# Shaping a minibinder against a DUF7480 protein

Target, a DUF7480 domain-containing protein from Enterobacterales: MAIALIGTLSLTLTGCHLGDPRAKHYRASVTTISDNVCVMIQPEKDENIVSLIISEIGRPENKLEKFDAISVSSDKCVPDFGYKYEMGHAYNFSVILESPEKKGKGIIPASRIFGVDFSLWKNNGKLEASPLN

Starting binder, 90 residues: DYFYIYYLFRRFKSSKDRREQRRFLDRMLRVLEKLYDKYEDDDDFRKKYKRFLRAYSKFLKYRRRYYYSYYYRRMFRYFRYLYRRYILNQ

Predicted complex (target, then binder):
């Protein structure tokens, strides 16, 4: 009883995984490849994803969160781990990139944020992604 | 029903509680999702619904009431247009 209440309060007050407020924000690209949503970002040489969040606009409980390091390149889609998209719905896709080299050297900021909001449509039988920002 | 939506429009347009605003926006979104099942090939419907979704995205991003209230009011405009055209005029 008391232990659960204390733990819940601590998590809500700390705001886990917010990222460095000094990190610059960039727009990720969104397109479709083979009827799949493809989000792409522009990592610098040593950056890894350290936070990946996909959430539905208007249904915040419908989200995927990954906080493990994920290897990235600019020529591949960011993995979505099987997140299920629906036509006529909108989503936020957010990624934090972090440089281990900058972090180790104490360089601030050591991270950058890529994001895109988009809606999905079926147009002439094909999936279409429309950026909202 | 137009009269019921008019009542909701007056009550929730003047809302200053962000949680209440989000609950009403979710109601509007649920209605538009069901309309999309019927009108997914209608260009005007898709255009206005996309604008509604864009405004919702902006509403969620802004922390200051002055800014997110602008998008809250825009969402009402798009919803009212779609409701009148695709529900009342049927």

The binder's helices 2 and 3 lie across several target strands and a loop. The strands present G88, H89, A90 and W121, with L132 nearby, while the loop runs from I57 to E61. Every structure and binding outcome here is computed, not measured. Each design mutates the current lead, initially the starting binder.

## Design 1: E33Q+R46I

Binder E33, on helix 2, rests on target H89 and pairs with R59, but sits near the like-charged E56. Binder R46, on helix 3, grazes target W121 and N123.

E33Q+R46I is predicted to strengthen binding and becomes the current lead. Q33 hydrogen-bonds to target H89, and I46 packs against W121. Relieved repulsion or better cover for the tryptophan could explain the gain.

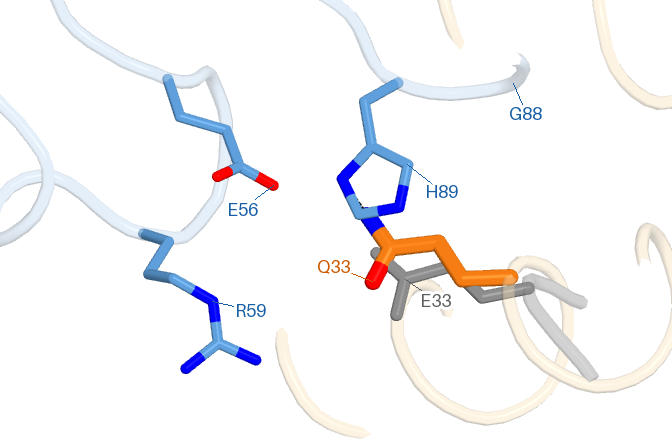
E33Q near target E56, R59 and H89, with the old side chain gray, the new one orange and target residues blue. Throughout, dashed lines are the polar contacts of just the one model drawn; the text goes by what most predictions agree on, which may be fewer bonds.

## Design 2: K50E+K61E

On helix 3, binder K50 leans on target W121, while binder K61 makes no lasting contact.

After K50E+K61E, the modelled grip is about as tight as before, so the lead stays. E50 still meets target W121 and hydrogen-bonds to S130; position 61 remains free. Charge seems to matter little at either position.

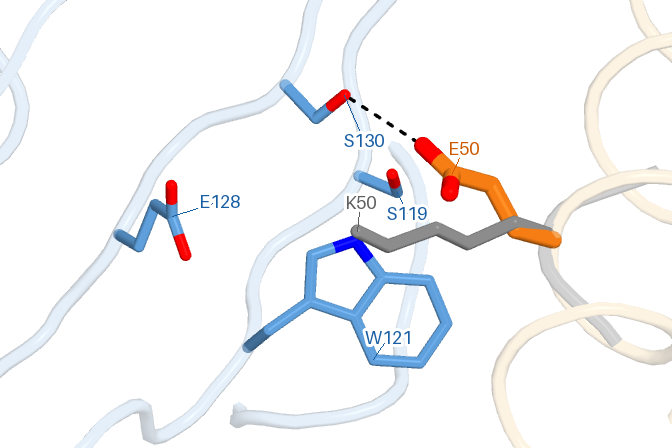
K50E beside target W121, E128 and S130.

## Design 3: R30N+L53F

Binder R30 lies near the equally positive target R59. Binder L53 nestles against target A90, W121 and L132.

Carrying R30N+L53F, the binder is expected to be weaker than the lead. N30 hydrogen-bonds to target R59 and F53 additionally reaches G88, H89 and S119, but binder R54 leaves target L132. The ring may be too bulky: more contact need not mean better fit.

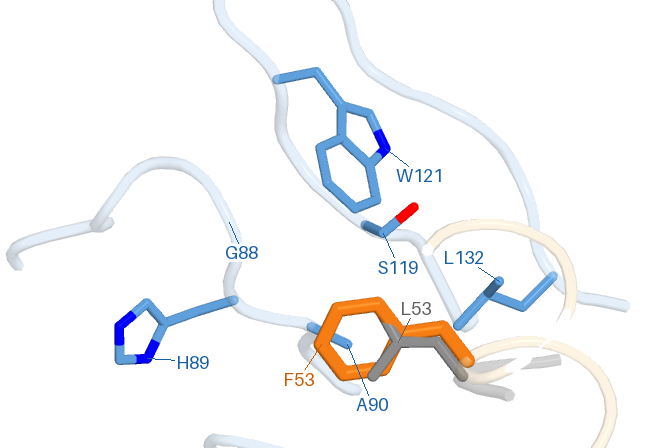
L53F among target H89, A90, W121 and L132.

## Design 4: Q33E+K50F

Binder Q33 hydrogen-bonds to target H89, and binder K50 touches target W121.

The computed effect of Q33E+K50F is negligible, and the lead stands. E33 regains its salt bridge to target R59, while F50 spreads over W121, S130 and L132. Unless these changes cancel, Design 1 may owe more to I46 than to Q33.

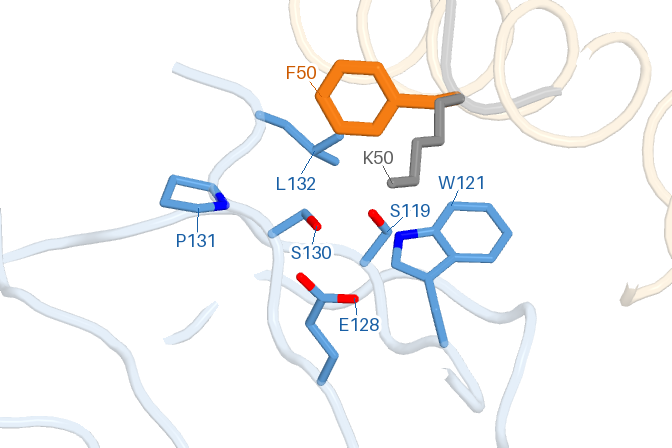
K50F with target W121, S130 and L132.

## Design 5: Q33H+I46L

Binder Q33 rests on target H89, and binder I46 on target W121.

For Q33H+I46L, predicted binding is essentially unchanged, so neither mutation is kept. Both new residues retain their packing partners, although the hydrogen bond to target H89 disappears. That bond looks dispensable, and either aliphatic side chain seems to suit the tryptophan.

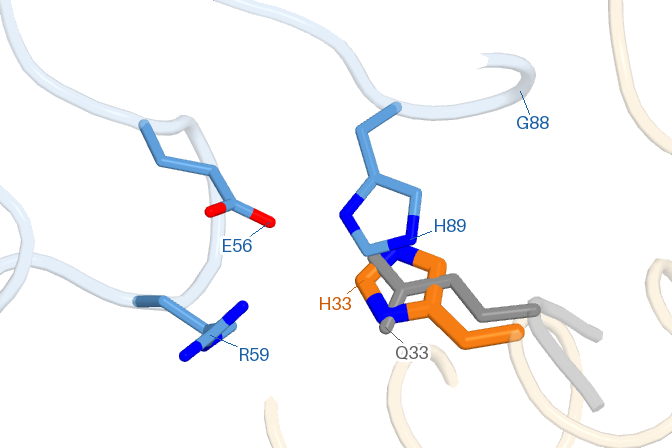
Q33H near target E56, R59 and H89.

## Design 6: D26R+S57V

Binder D26, on helix 2, touches target G58. Binder S57, on helix 3, hydrogen-bonds to target D117 and contacts L132.

With D26R+S57V, the modelled complex strengthens, making this the current lead. R26 hydrogen-bonds to the target G58 backbone and forms a salt bridge with target E61. V57 gives up the hydrogen bond but packs against target D117 and L132. Charge pairing, nonpolar packing or both may help.

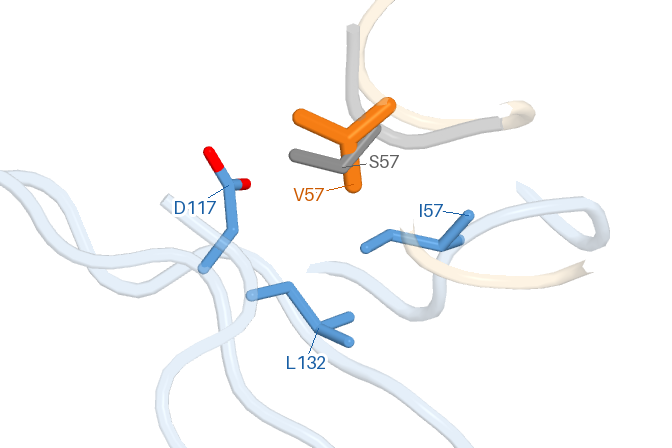
S57V among target I57, D117 and L132.

## Design 7: K50M+Y56H

Binder K50 now hydrogen-bonds to target S130 as well as touching W121. Binder Y56, on helix 3, covers target I57 and G58.

K50M+Y56H is predicted to weaken binding and is dropped. M50 contacts both of the lysine's partners, but H56 loses target G58, as does the hydrogen bond from binder R26. Since position 50 has tolerated other changes, the smaller ring at 56 is the likelier cause.

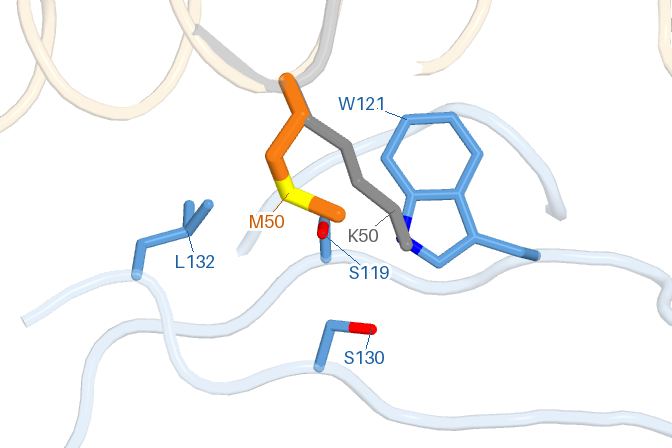
K50M beside target W121 and S130.

## Design 8: Y49H+L60I

Binder Y49, on helix 3, packs against target G88 and W121 and hydrogen-bonds to the G88 backbone. Binder L60 only brushes target I57.

After Y49H+L60I, the binder is expected to hold far more loosely than the lead. H49 keeps the hydrogen bond and the tryptophan contact but no longer packs on target G88; I60 has no stable partner. Glycine leaves backbone exposed, which a broad tyrosine ring probably covers better.

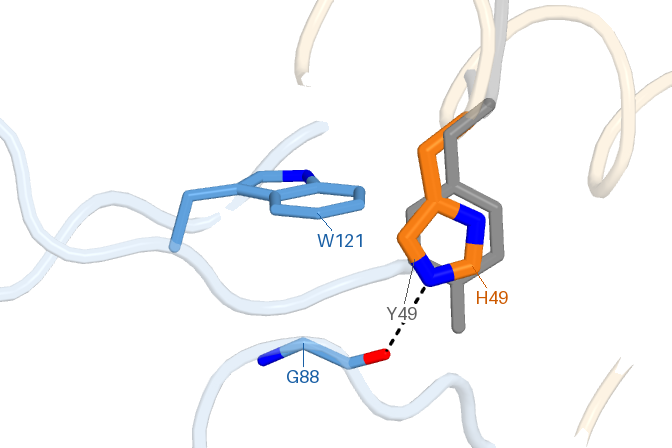
Y49H with target G88 and W121.

## Design 9: Y49Q+K50Q

Binder Y49 spans target G88 and W121, and its neighbor K50 spans target W121 and S130.

Carrying Y49Q+K50Q, the design is a weaker predicted binder, and the lead remains. Q49 hardly reaches target G88, while Q50 hydrogen-bonds to S119. Neither packs against target W121, and binder L53 loses it too, so uncovering the tryptophan plausibly explains the decline.

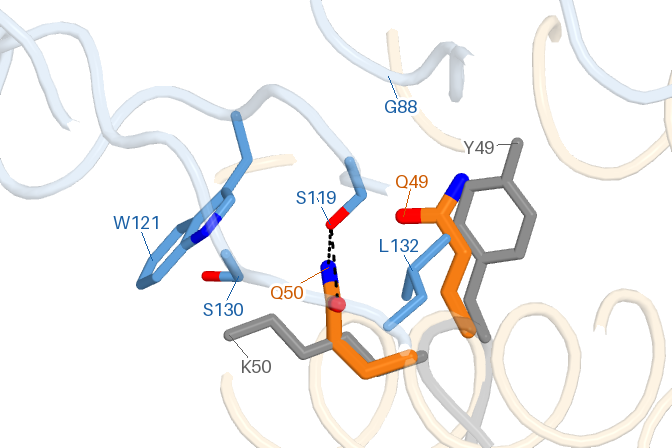
Y49Q and K50Q near target G88, S119 and W121.

## Design 10: L53M+R63N

Binder L53 sits among target A90, W121 and L132. Binder R63, in a loop, has no regular partner.

The computed effect of L53M+R63N is strongly unfavorable. M53 gains target H89 but loses L132, binder Y36 slips off target G88, and N63 stays unengaged. Flexible methionine may fit less snugly than branched leucine, though an indirect effect of N63 is possible.

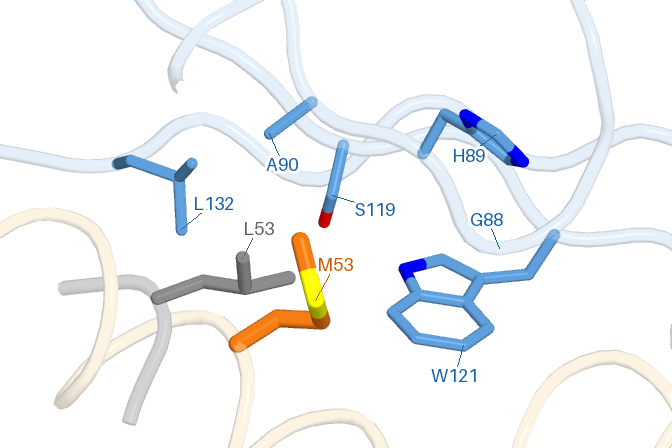
L53M among target H89, A90, W121 and L132.

## Design 11: E40P+K50L

Binder E40, in a loop, skims target K122, while binder K50 contacts target W121 and S130.

For E40P+K50L, modelled binding stays about level, and the lead is retained. P40 remains peripheral, and L50 packs against both of the lysine's partners. Binder R26 loses its polar contacts without evident cost, suggesting that they are not essential.

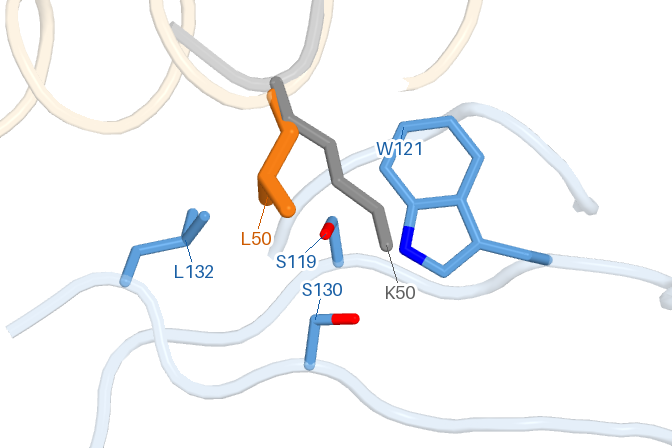
K50L beside target W121 and S130.

## Design 12: Y49I+Y56L

Binder Y49 covers target G88 and W121; binder Y56 covers target I57 and G58.

With Y49I+Y56L, the predicted complex weakens sharply. I49 keeps only target W121, and L56 only I57, so each abandons a glycine. Hydrophobicity alone apparently cannot replace a tyrosine's reach, although the two losses cannot be separated.

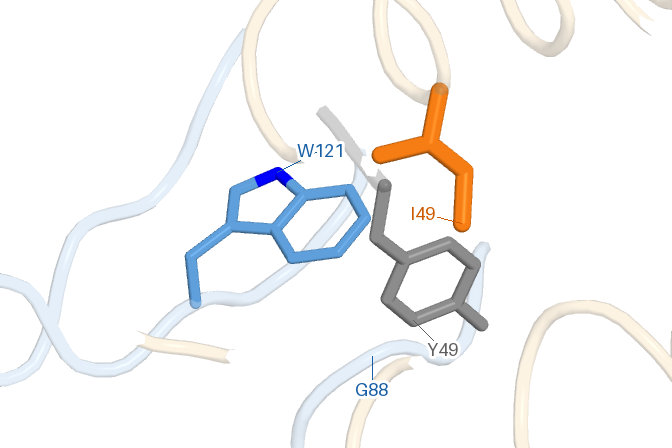
Y49I with target G88 and W121.

## Design 13: L29I+Y36S

On helix 2, binder L29 touches target G58. Binder Y36 lies across target M87, G88 and W121 and hydrogen-bonds to the K122 backbone.

L29I+Y36S is predicted to weaken binding greatly. Both replacements make only glancing contact, and binder Y49 and L53 lose their packing with target G88 and W121, respectively. Removing the large ring probably loosens this whole cluster, though I29 may contribute.

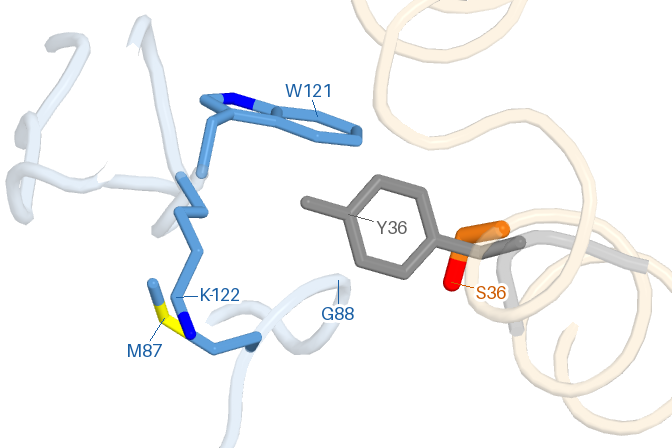
Y36S near target M87, G88, W121 and K122.

## Design 14: R26E+S69D

Binder R26 bonds to the target G58 backbone and pairs with target E61. Binder S69, on helix 4, makes no persistent contact.

After R26E+S69D, the expected hold matches that of the lead, which stays. E26 merely packs against target G58, and D69 remains free. Tolerance of this charge reversal hints that V57 contributed more to Design 6, without proving it.

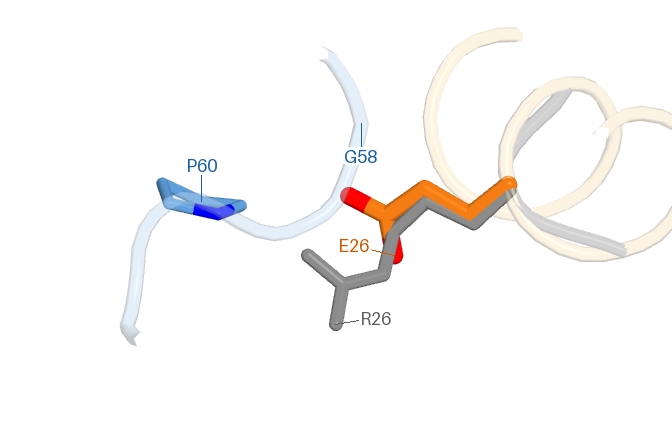
R26E near target G58 and P60, with the old binder superimposed on the new pose.

## Design 15: L53V+R54I

Binder L53 contacts target A90, W121 and L132, and binder R54 also leans on L132.

Carrying L53V+R54I, the binder is predicted to be much weaker. V53 retains only target L132, which I54 scarcely reaches. Valine seems too short to span this patch, and both β-branched replacements may also destabilize the helix.

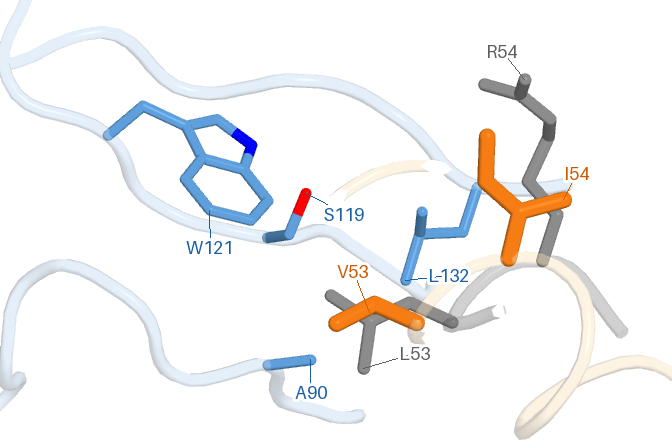
L53V and R54I near target A90, W121 and L132.

## Design 16: L29Y+Q33S

Binder L29 rests on target G58, and binder Q33 hydrogen-bonds to target H89.

The computed effect of L29Y+Q33S is roughly neutral, leaving the lead in place. Y29 packs against target E56, G58 and R59 and hydrogen-bonds to E56 and the A90 backbone. S33 still touches target H89, but binder Q33's and R26's polar contacts are gone. Gains and losses may balance.

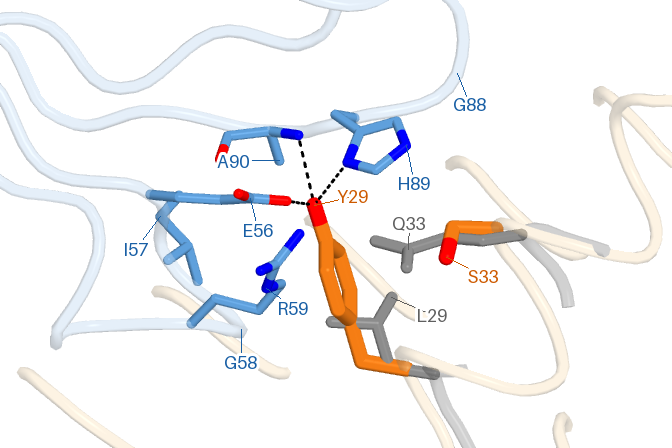
L29Y and Q33S among target E56, G58, R59, H89 and A90.

## What this target wants from a binder

The best predicted binder is Design 6, carrying D26R+E33Q+R46I+S57V: DYFYIYYLFRRFKSSKDRREQRRFLRRMLRVLQKLYDKYEDDDDFIKKYKRFLRAYVKFLKYRRRYYYSYYYRRMFRYFRYLYRRYILNQ

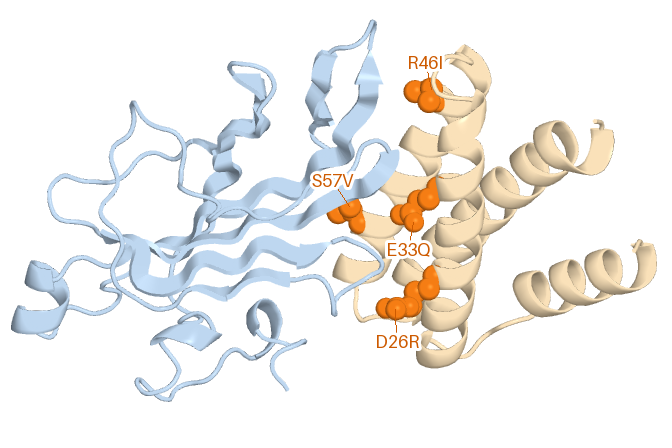
The final complex, target pale blue and binder pale orange, with side chains that differ from the start as orange spheres.

The predictions favor close packing around target W121, G88 and A90. Binder Y36 and Y49 supply broad rings with hydroxyls that reach the target backbone, and L53 spans target A90, W121 and L132. Binder Y56 covers target I57 and G58. Keep these residues: every design replacing one has weaker predicted binding, although always alongside another mutation.

Around this core, the predictions favor isoleucine or leucine at binder position 46, against target W121, and probably valine at 57, against target L132. Binder positions 26, 33 and 50 accept varied chemistry, and extra polar contacts there bring no reliable predicted gain. Avoid shrinking the tyrosines, uncovering the target's tryptophan and glycines, or giving position 53 a bulkier, shorter or more flexible side chain.